# Fitting a nanobody around a thioredoxin's tryptophan

A loop tryptophan, just ahead of the paired cysteines typical of thioredoxins, was the landmark of this site. The target was a thioredoxin family protein from an unclassified Methyloversatilis, and the binder was a 124-residue nanobody. Every structure and outcome here reflects a computer model's view of the interface, and none was measured.

Target sequence: MAKEWTVFVLCAEWCGVCRAFQPACQSFVQANPEVGLYWIDIEDEADRLGSLEVETFPTIAIARGADPVFFGPMKPDMRQIESLMNARQDKAWCSEEGGQWVRALMEAFTRSDDGKC

Starting nanobody: QVQLVESGGGLVQAGDSLRVSCAGSGFTFSSADMGWFRQAPGKEREFVASIRSDGGTLYADSVRGRFTISRDNAESMMYLQMNSLKPEDTAVYYCAALDYDSTDTPTGVLKIYWGQGTQVTVSS

Folding the sequences together gives this model.
């Protein structure tokens, strides 16, 4: 499904902050049908993530259409993600490496609904 | 500085029990979420069990009913009791912690800290 925005929340069930964040992600998706949001348990999806190492929880990846917008640590507050999308900035807020991870996540997860909220 | 040191690994026979331990220092142990992970040769590191600061536990399906995670906040120790061990449990076992008191990350962002691992080998 081609959404205007795609958000990956890289998290894990063993992390209390991540579990507490999941309901906010679900509520956000219900209120924002133009956003495809994938809550990814990095332990469950380790094979699909390949060499991507997640060092912080949450770690967020954002794409607009096919273009990487953001990759990095972010506090568990959807208002930061919403503010980024509402500002309608076209410039990437990630390194080239981060952009490559966003593209890899798009390829690995947007061909199926696995991890989608 | 956060340090996690595992001990108690060894060579055992299938069906045996073994207990591994993790000593934590450099953070407020009682407020941390902690877990055990393992990595077999040629495989990705996988989740085994976790224990929250409030004592809540979570287990991977492959170990549920056989393994028990516990913590002793007074001694800053976490344990994994492994019963009915199978050859497929052979791996390096790693302790992990989420330090809520770290000043090295933005507020609300948690860095994952890892120990160096202890080898568990289960022969048939």
């Amino acid at each position: 499904m081609a959404k205007e925005w795609t958000v990956f929340v890289l998290c894990a069930e063993w992390c209390g902050v991540c579990r507490a964040f999941q309901p906010a992600c679900q509520s956000f998706v219900q209120a924002n049908p133009e956003v495809g949001l994938y809550w990814i348990d990095i332990e469950d999806e380790a094979d699909r993530l390949g060499s991507l190492e997640v060092e912080t929880f949450p770690t967020i990846a954002i794409a607009r259409g096919a273009d990487p917008v953001f990759f990095g640590p972010m506090k568990p507050d959807m208002r930061q993600i919403e503010s980024l999308m509402n500002a309608r900035q076209d410039k990437a807020w990630c390194s080239e490496e981060g952009g490559q991870w966003v593209r890899a996540l798009m390829e690995a997860f947007t061909r199926s609904d696995d991890g989608k909220c | 500085q956060v340090q996690l040191v595992e001990s108690g690994g060894g060579l055992v026979q299938a069906g045996d029990s073994l207990r591994v331990s993790c000593a934590g220092s450099g953070f407020t142990f009682s407020s941390a979420d902690m877990g055990w992970f393992r990595q077999a040769p040629g495989k990705e590191r996988e989740f085994v069990a976790s224990i929250r600061s409030d004592g809540g536990t979570l287990y991977a399906d492959s170990v549920r009913g056989r393994f028990t995670i516990s913590r002793d906040n007074a001694e800053s120790m976490m344990y994994l009791q492994m019963n009915s061990l199978k050859p497929e449990d052979t791996a390096v076992y790693y302790c992990a912690a989420l330090d809520y008191d770290s000043t090295d990350t933005p507020t609300g962002v948690l860095k994952i800290y890892w120990g160096q691992g202890t080898q568990v080998t289960v022969s048939s």

Numbering runs sequentially along each chain, with no antibody scheme. The tryptophan, target W14, initially lay against binder F37 and F47 in the framework, S50 in CDR2, and L98 and I112 in CDR3. Each mutant was made from the incumbent, the best design so far, and compared with it. Substitutions always refer to the binder.

## 1. Position 98

L98→I was predicted to bind far more weakly. The CDR3 leucine had nestled against target W14, C15 and F57, and the mutant could not be placed reliably. Isoleucine is just as hydrophobic but branches closer to the backbone, so shape probably mattered here.

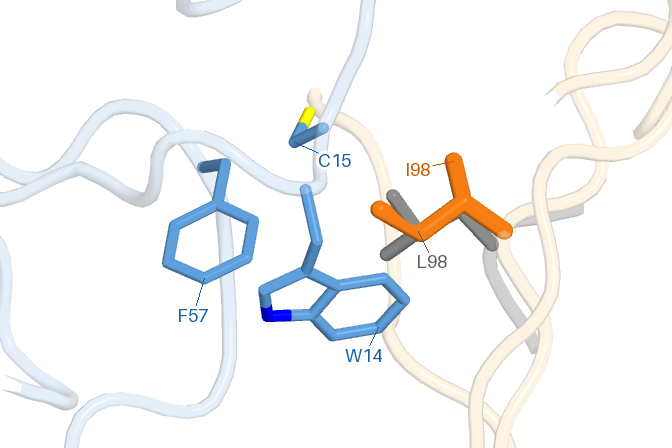
L98→I beside target W14, C15 and F57, with the old side chain gray, the new one orange and target residues blue. Dashes in these pictures mark polar contacts in a single prediction; the text goes by what most predictions agree on, which may be fewer bonds.

## 2. Position 110

With L110→K in CDR3, predicted affinity rose, and the mutant became the incumbent. Lysine kept the leucine's contact with target V17 and its main-chain hydrogen bond to target F57, plausibly using its aliphatic stem while leaving the charge in water. Binder P106 and K111 gained contacts with target P73 and T56, respectively, while binder F47 lost target E43 and binder V109 lost target K75. The benefit may have come from this resettling.

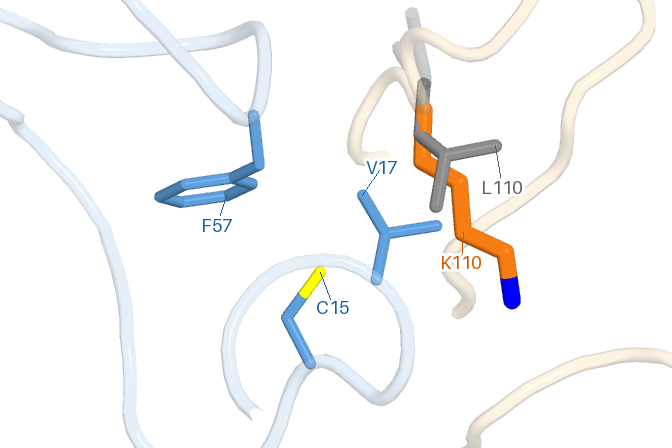
L110→K with target C15, V17 and F57.

## 3. Positions 50 and 107

S50→I together with T107→Y was strongly disfavored by the calculation. S50 in CDR2 had rested against target W14, whereas T107 in CDR3 had only grazed target K75. Both replacements added bulk, but without a trustworthy model of the complex, neither could be singled out.

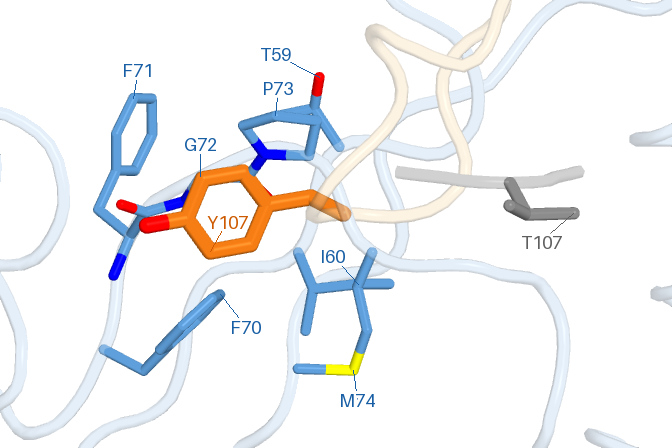
T107→Y, overlaid on the earlier design's pose, near target F70, F71, P73 and M74.

## 4. Positions 58 and 106

Predicted affinity fell sharply with L58→F and P106→A, and the binder's placement became uncertain. L58 in CDR2 had touched target E13, and P106 had touched target P73. An aromatic ring offers little to a carboxylate, and removing proline can loosen a loop, so either might have contributed.

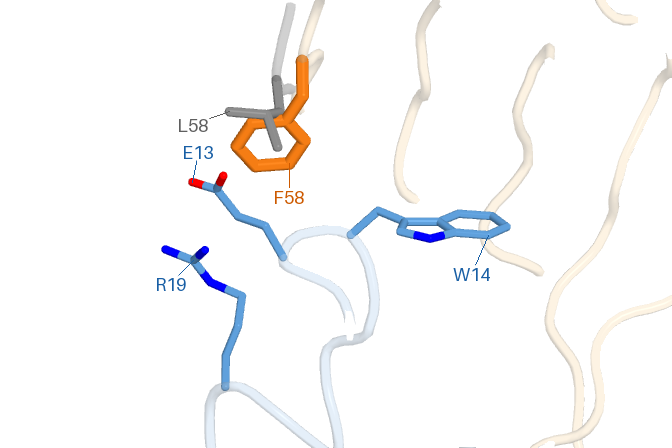
L58→F near target E13, W14 and R19.

## 5. Positions 33 and 50

Combining D33→S with S50→R was predicted to impair binding severely. D33 in CDR1 had hydrogen-bonded to the backbone of target G16, which a shorter serine might not reach. Arginine also brought a long, charged chain to the serine's place beside target W14. No dependable pose emerged to separate these possibilities.

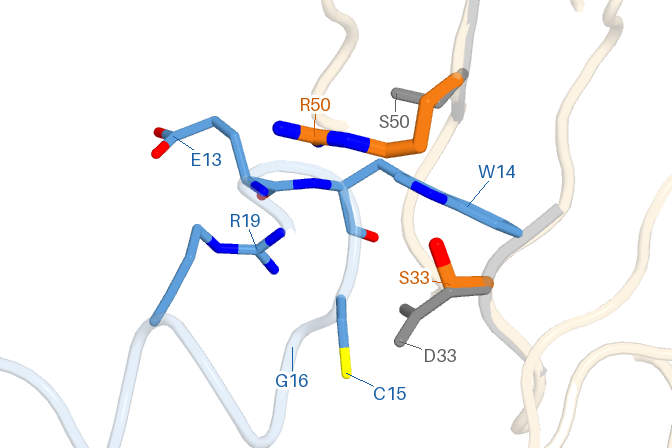
S50→R and D33→S, overlaid on the earlier design's pose, with target E13, W14, G16 and R19.

## 6. Positions 107 and 112

The mutant carrying T107→D and I112→V was predicted to bind more tightly, and both CDR3 substitutions were carried forward. Valine preserved the isoleucine's contacts with target W14 and E55, including the main-chain hydrogen bond to E55. It also touched target F57, which the incumbent's isoleucine had not, and binder F47 regained target E43.

D107, like the threonine, merely brushed target K75. The smaller valine may have seated better, or the aspartate may have felt that lysine's charge, but neither was tested alone.

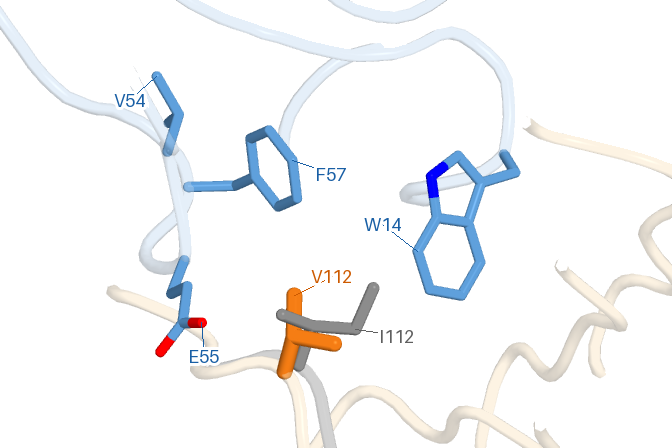
I112→V among target W14, V54, E55 and F57.

## 7. Positions 58 and 108

L58→I with G108→F greatly reduced predicted binding and left no convincing complex. Isoleucine kept a hydrophobic group where leucine had met target E13. G108 in CDR3 had skimmed target V17, F57, P58 and P76, a setting that may have had no room for a ring, although the pairing left the cause open.

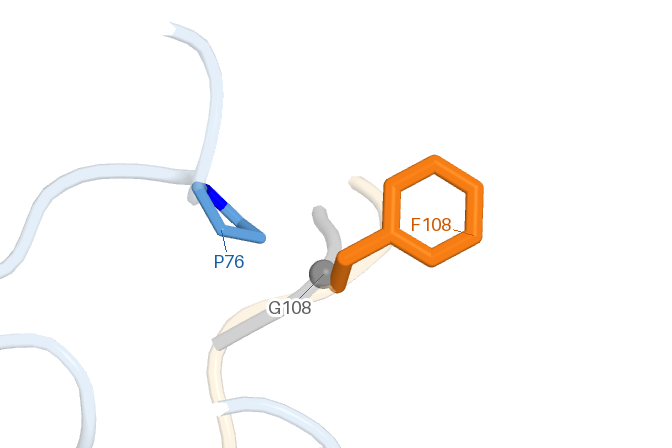
G108→F with target P76.

## 8. Positions 52 and 58

The calculation favored R52→K with L58→K, and this CDR2 mutant became the incumbent. R52 had lain against target R19, positive charge beside positive charge. K52 retained that awkward neighbor but added a salt bridge to target E13. K58 exchanged the leucine's contact with E13 for salt bridges to target D41 and D44.

Binder D33 also came against target W14, while the binder's framework E44 approached the like-charged target E53. Better charge pairing with the acidic patch was the likely benefit, though the lysines' separate shares were unknown.

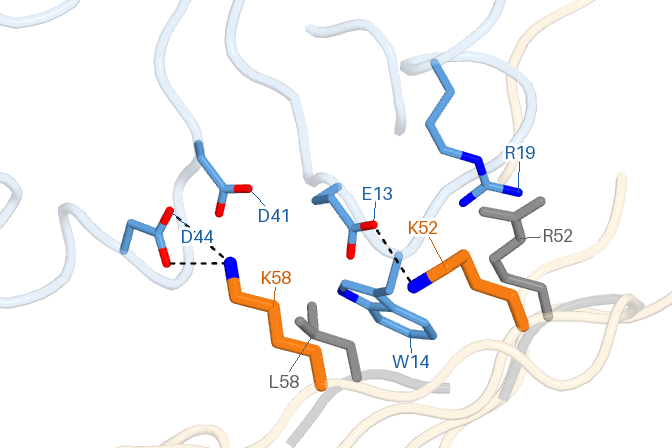
R52→K and L58→K with target E13, W14, R19, D41 and D44.

## 9. Position 52

K52→L was predicted to bind more weakly. Leucine touched target W14 and R19 and removed the repulsion from R19, but gave up the salt bridge to target E13. Binder D33 lost its W14 contact and the salt bridge it made to R19 in the incumbent, and framework W114 lost its packing against target E55. Those interactions apparently outweighed the new hydrophobic contacts, including one between binder A96 and target W14.

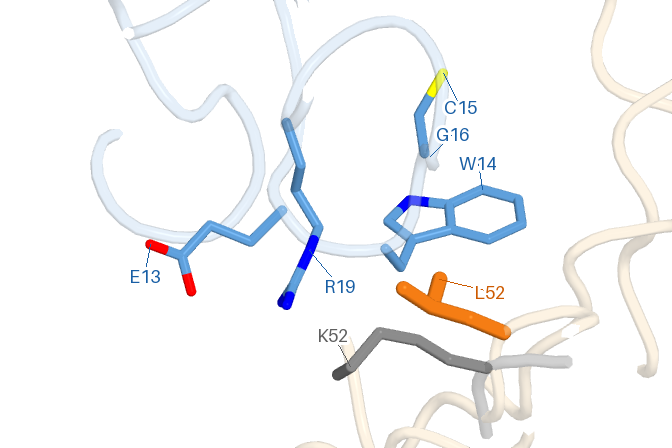
K52→L with target E13, W14, G16 and R19.

## 10. Position 35

Predicted affinity fell with G35→I in CDR1. Glycine had scarcely reached target W14, whereas isoleucine pressed against it, as did binder F47. Binder R45 gained a salt bridge to target E43, though binder E44 neared the acidic target D47.

Meanwhile, binder D33 lost its hold on target W14, G16 and R19. Filling the space beside the tryptophan seemed to displace a more useful set of interactions.

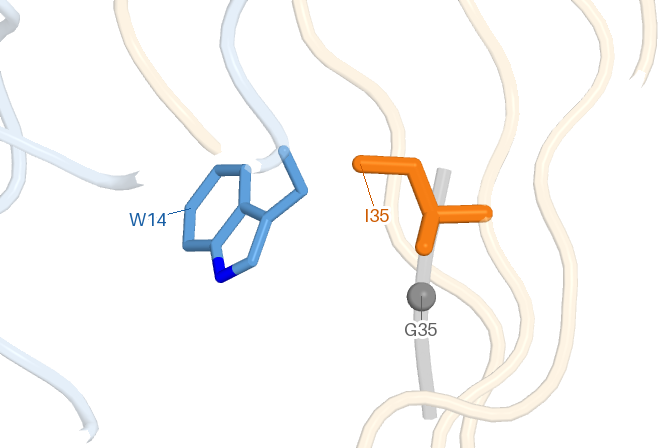
G35→I beside target W14.

## 11. Positions 50 and 111

S50→R paired with K111→D was predicted to impair binding greatly, and the model found no reliable arrangement. Arginine again replaced the small serine beside target W14. K111 in CDR3 had only lightly contacted target E55 and T56, but reversing its charge could have introduced repulsion from E55. Either explanation remained possible.

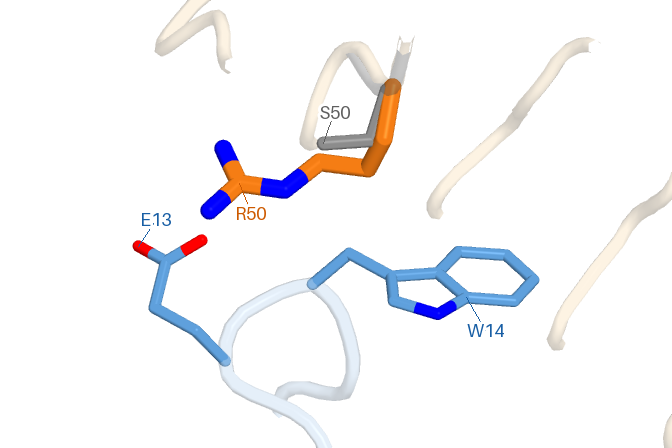
S50→R, overlaid on the earlier design's pose, with target E13 and W14.

## 12. Positions 33 and 52

D33→N and K52→Y together were heavily disfavored by the calculation. Asparagine could in principle have kept the hydrogen bond to target G16, but not the salt bridge to target R19. Tyrosine likewise lacked the charge that K52 had offered target E13. Losing both ion pairs was a plausible cause, though the pose was too uncertain to show it.

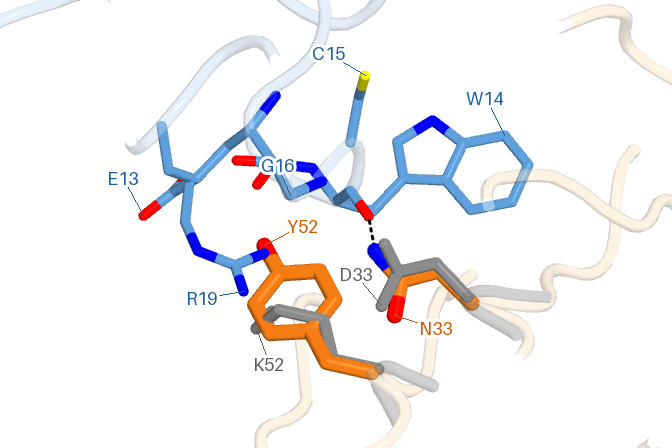
K52→Y and D33→N with target E13, W14, G16 and R19.

## 13. Positions 105 and 112

With T105→M and V112→F in CDR3, predicted binding was much reduced. Methionine lay against target T56 and P73, where threonine had just grazed T56. Phenylalanine kept the valine's contacts with target W14, E55 and F57, along with the main-chain bond. Only binder W114's packing against E55 was lost, so the contacts did not explain so large a drop.

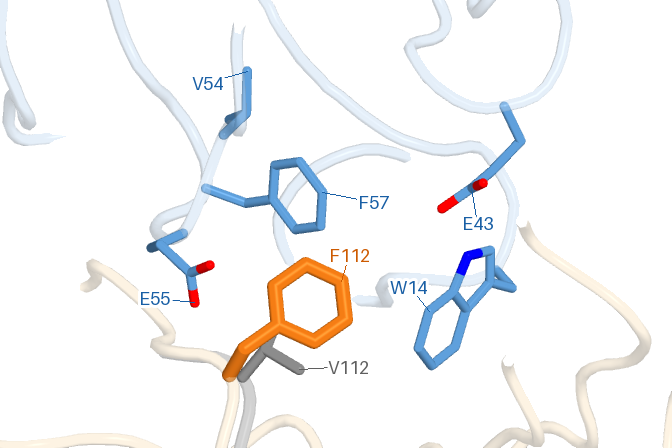
V112→F among target W14, E43, E55 and F57.

## 14. Position 100

Y100→W lowered predicted affinity. Both aromatic side chains at this CDR3 position rested against target V17. The larger ring found no new partner, and the contacts gave no clear reason for the decline.

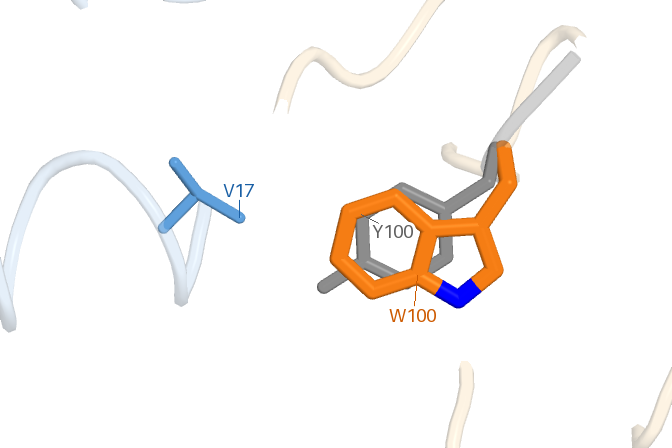
Y100→W beside target V17.

## 15. Positions 110 and 111

The K110→F and K111→S mutant was predicted to bind much more weakly, with no credible placement. K110 had touched target V17 and bonded through its backbone to target F57, while K111 had skirted target E55 and T56. A rigid ring may have fitted less well than leucine or lysine, but the pair also removed positive charge from the loop.

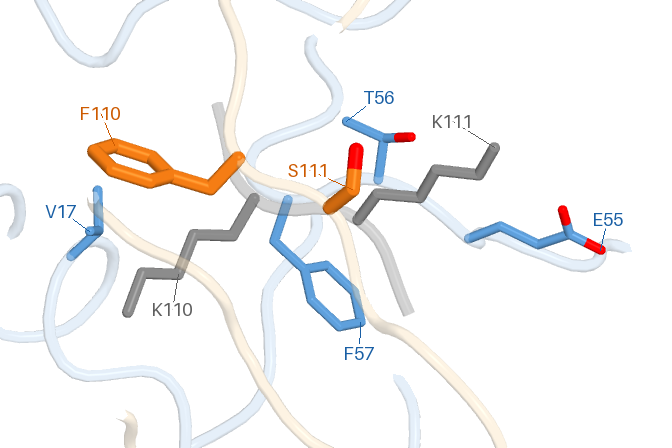
K110→F and K111→S with target V17, E55, T56 and F57.

## 16. Position 50

S50→D caused a steep fall in predicted affinity. Aspartate still touched target W14, but put a negative charge near target E13 and E43. Binder K58 lost its salt bridge to target D41 and binder V109 lost target P73, although binder K110 gained target C15 and binder E44 left target E53.

Repulsion probably contributed. Since the isoleucine and arginine mutants had also fared badly, albeit with second substitutions, the position seemed to suit a small, neutral residue.

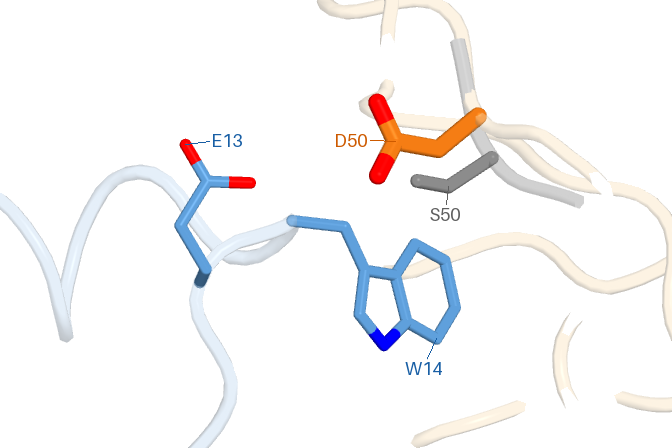
S50→D beside target E13 and W14.

## What the predictions favored

The best design was mutant 8, carrying R52→K, L58→K, T107→D, L110→K and I112→V. It had a confidently modelled interface and was predicted to bind far more tightly than the starting nanobody.

Final nanobody: QVQLVESGGGLVQAGDSLRVSCAGSGFTFSSADMGWFRQAPGKEREFVASIKSDGGTKYADSVRGRFTISRDNAESMMYLQMNSLKPEDTAVYYCAALDYDSTDTPDGVKKVYWGQGTQVTVSS

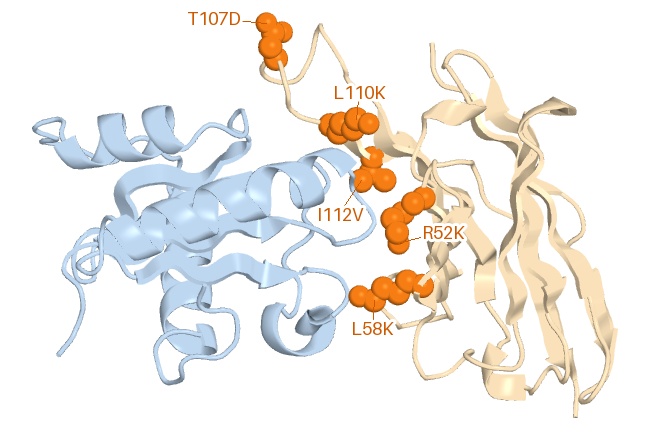
The final complex, with the target pale blue, the binder pale orange and side chains that differ from the start as orange spheres.

The predictions favored a closely fitted cradle for target W14, made from binder F37, leucine at 98, a compact valine at 112, serine at 50 and glycine at 35. Along CDR3, they retained main-chain hydrogen bonds from binder 110 and 112 to target F57 and E55, with Y100 and the stem of K110 covering target V17.

Around that core they favored complementary charges: binder D33 toward target R19 and the G16 backbone, K52 toward target E13, and K58 toward target D41 and D44. They argued against an acid at binder 50, a leucine in place of K52, isoleucine at 35 or 98, and tryptophan at 100. Aromatic rings at 52, 58, 107, 108, 110 and 112 also looked risky, though these were tested only in pairs of substitutions.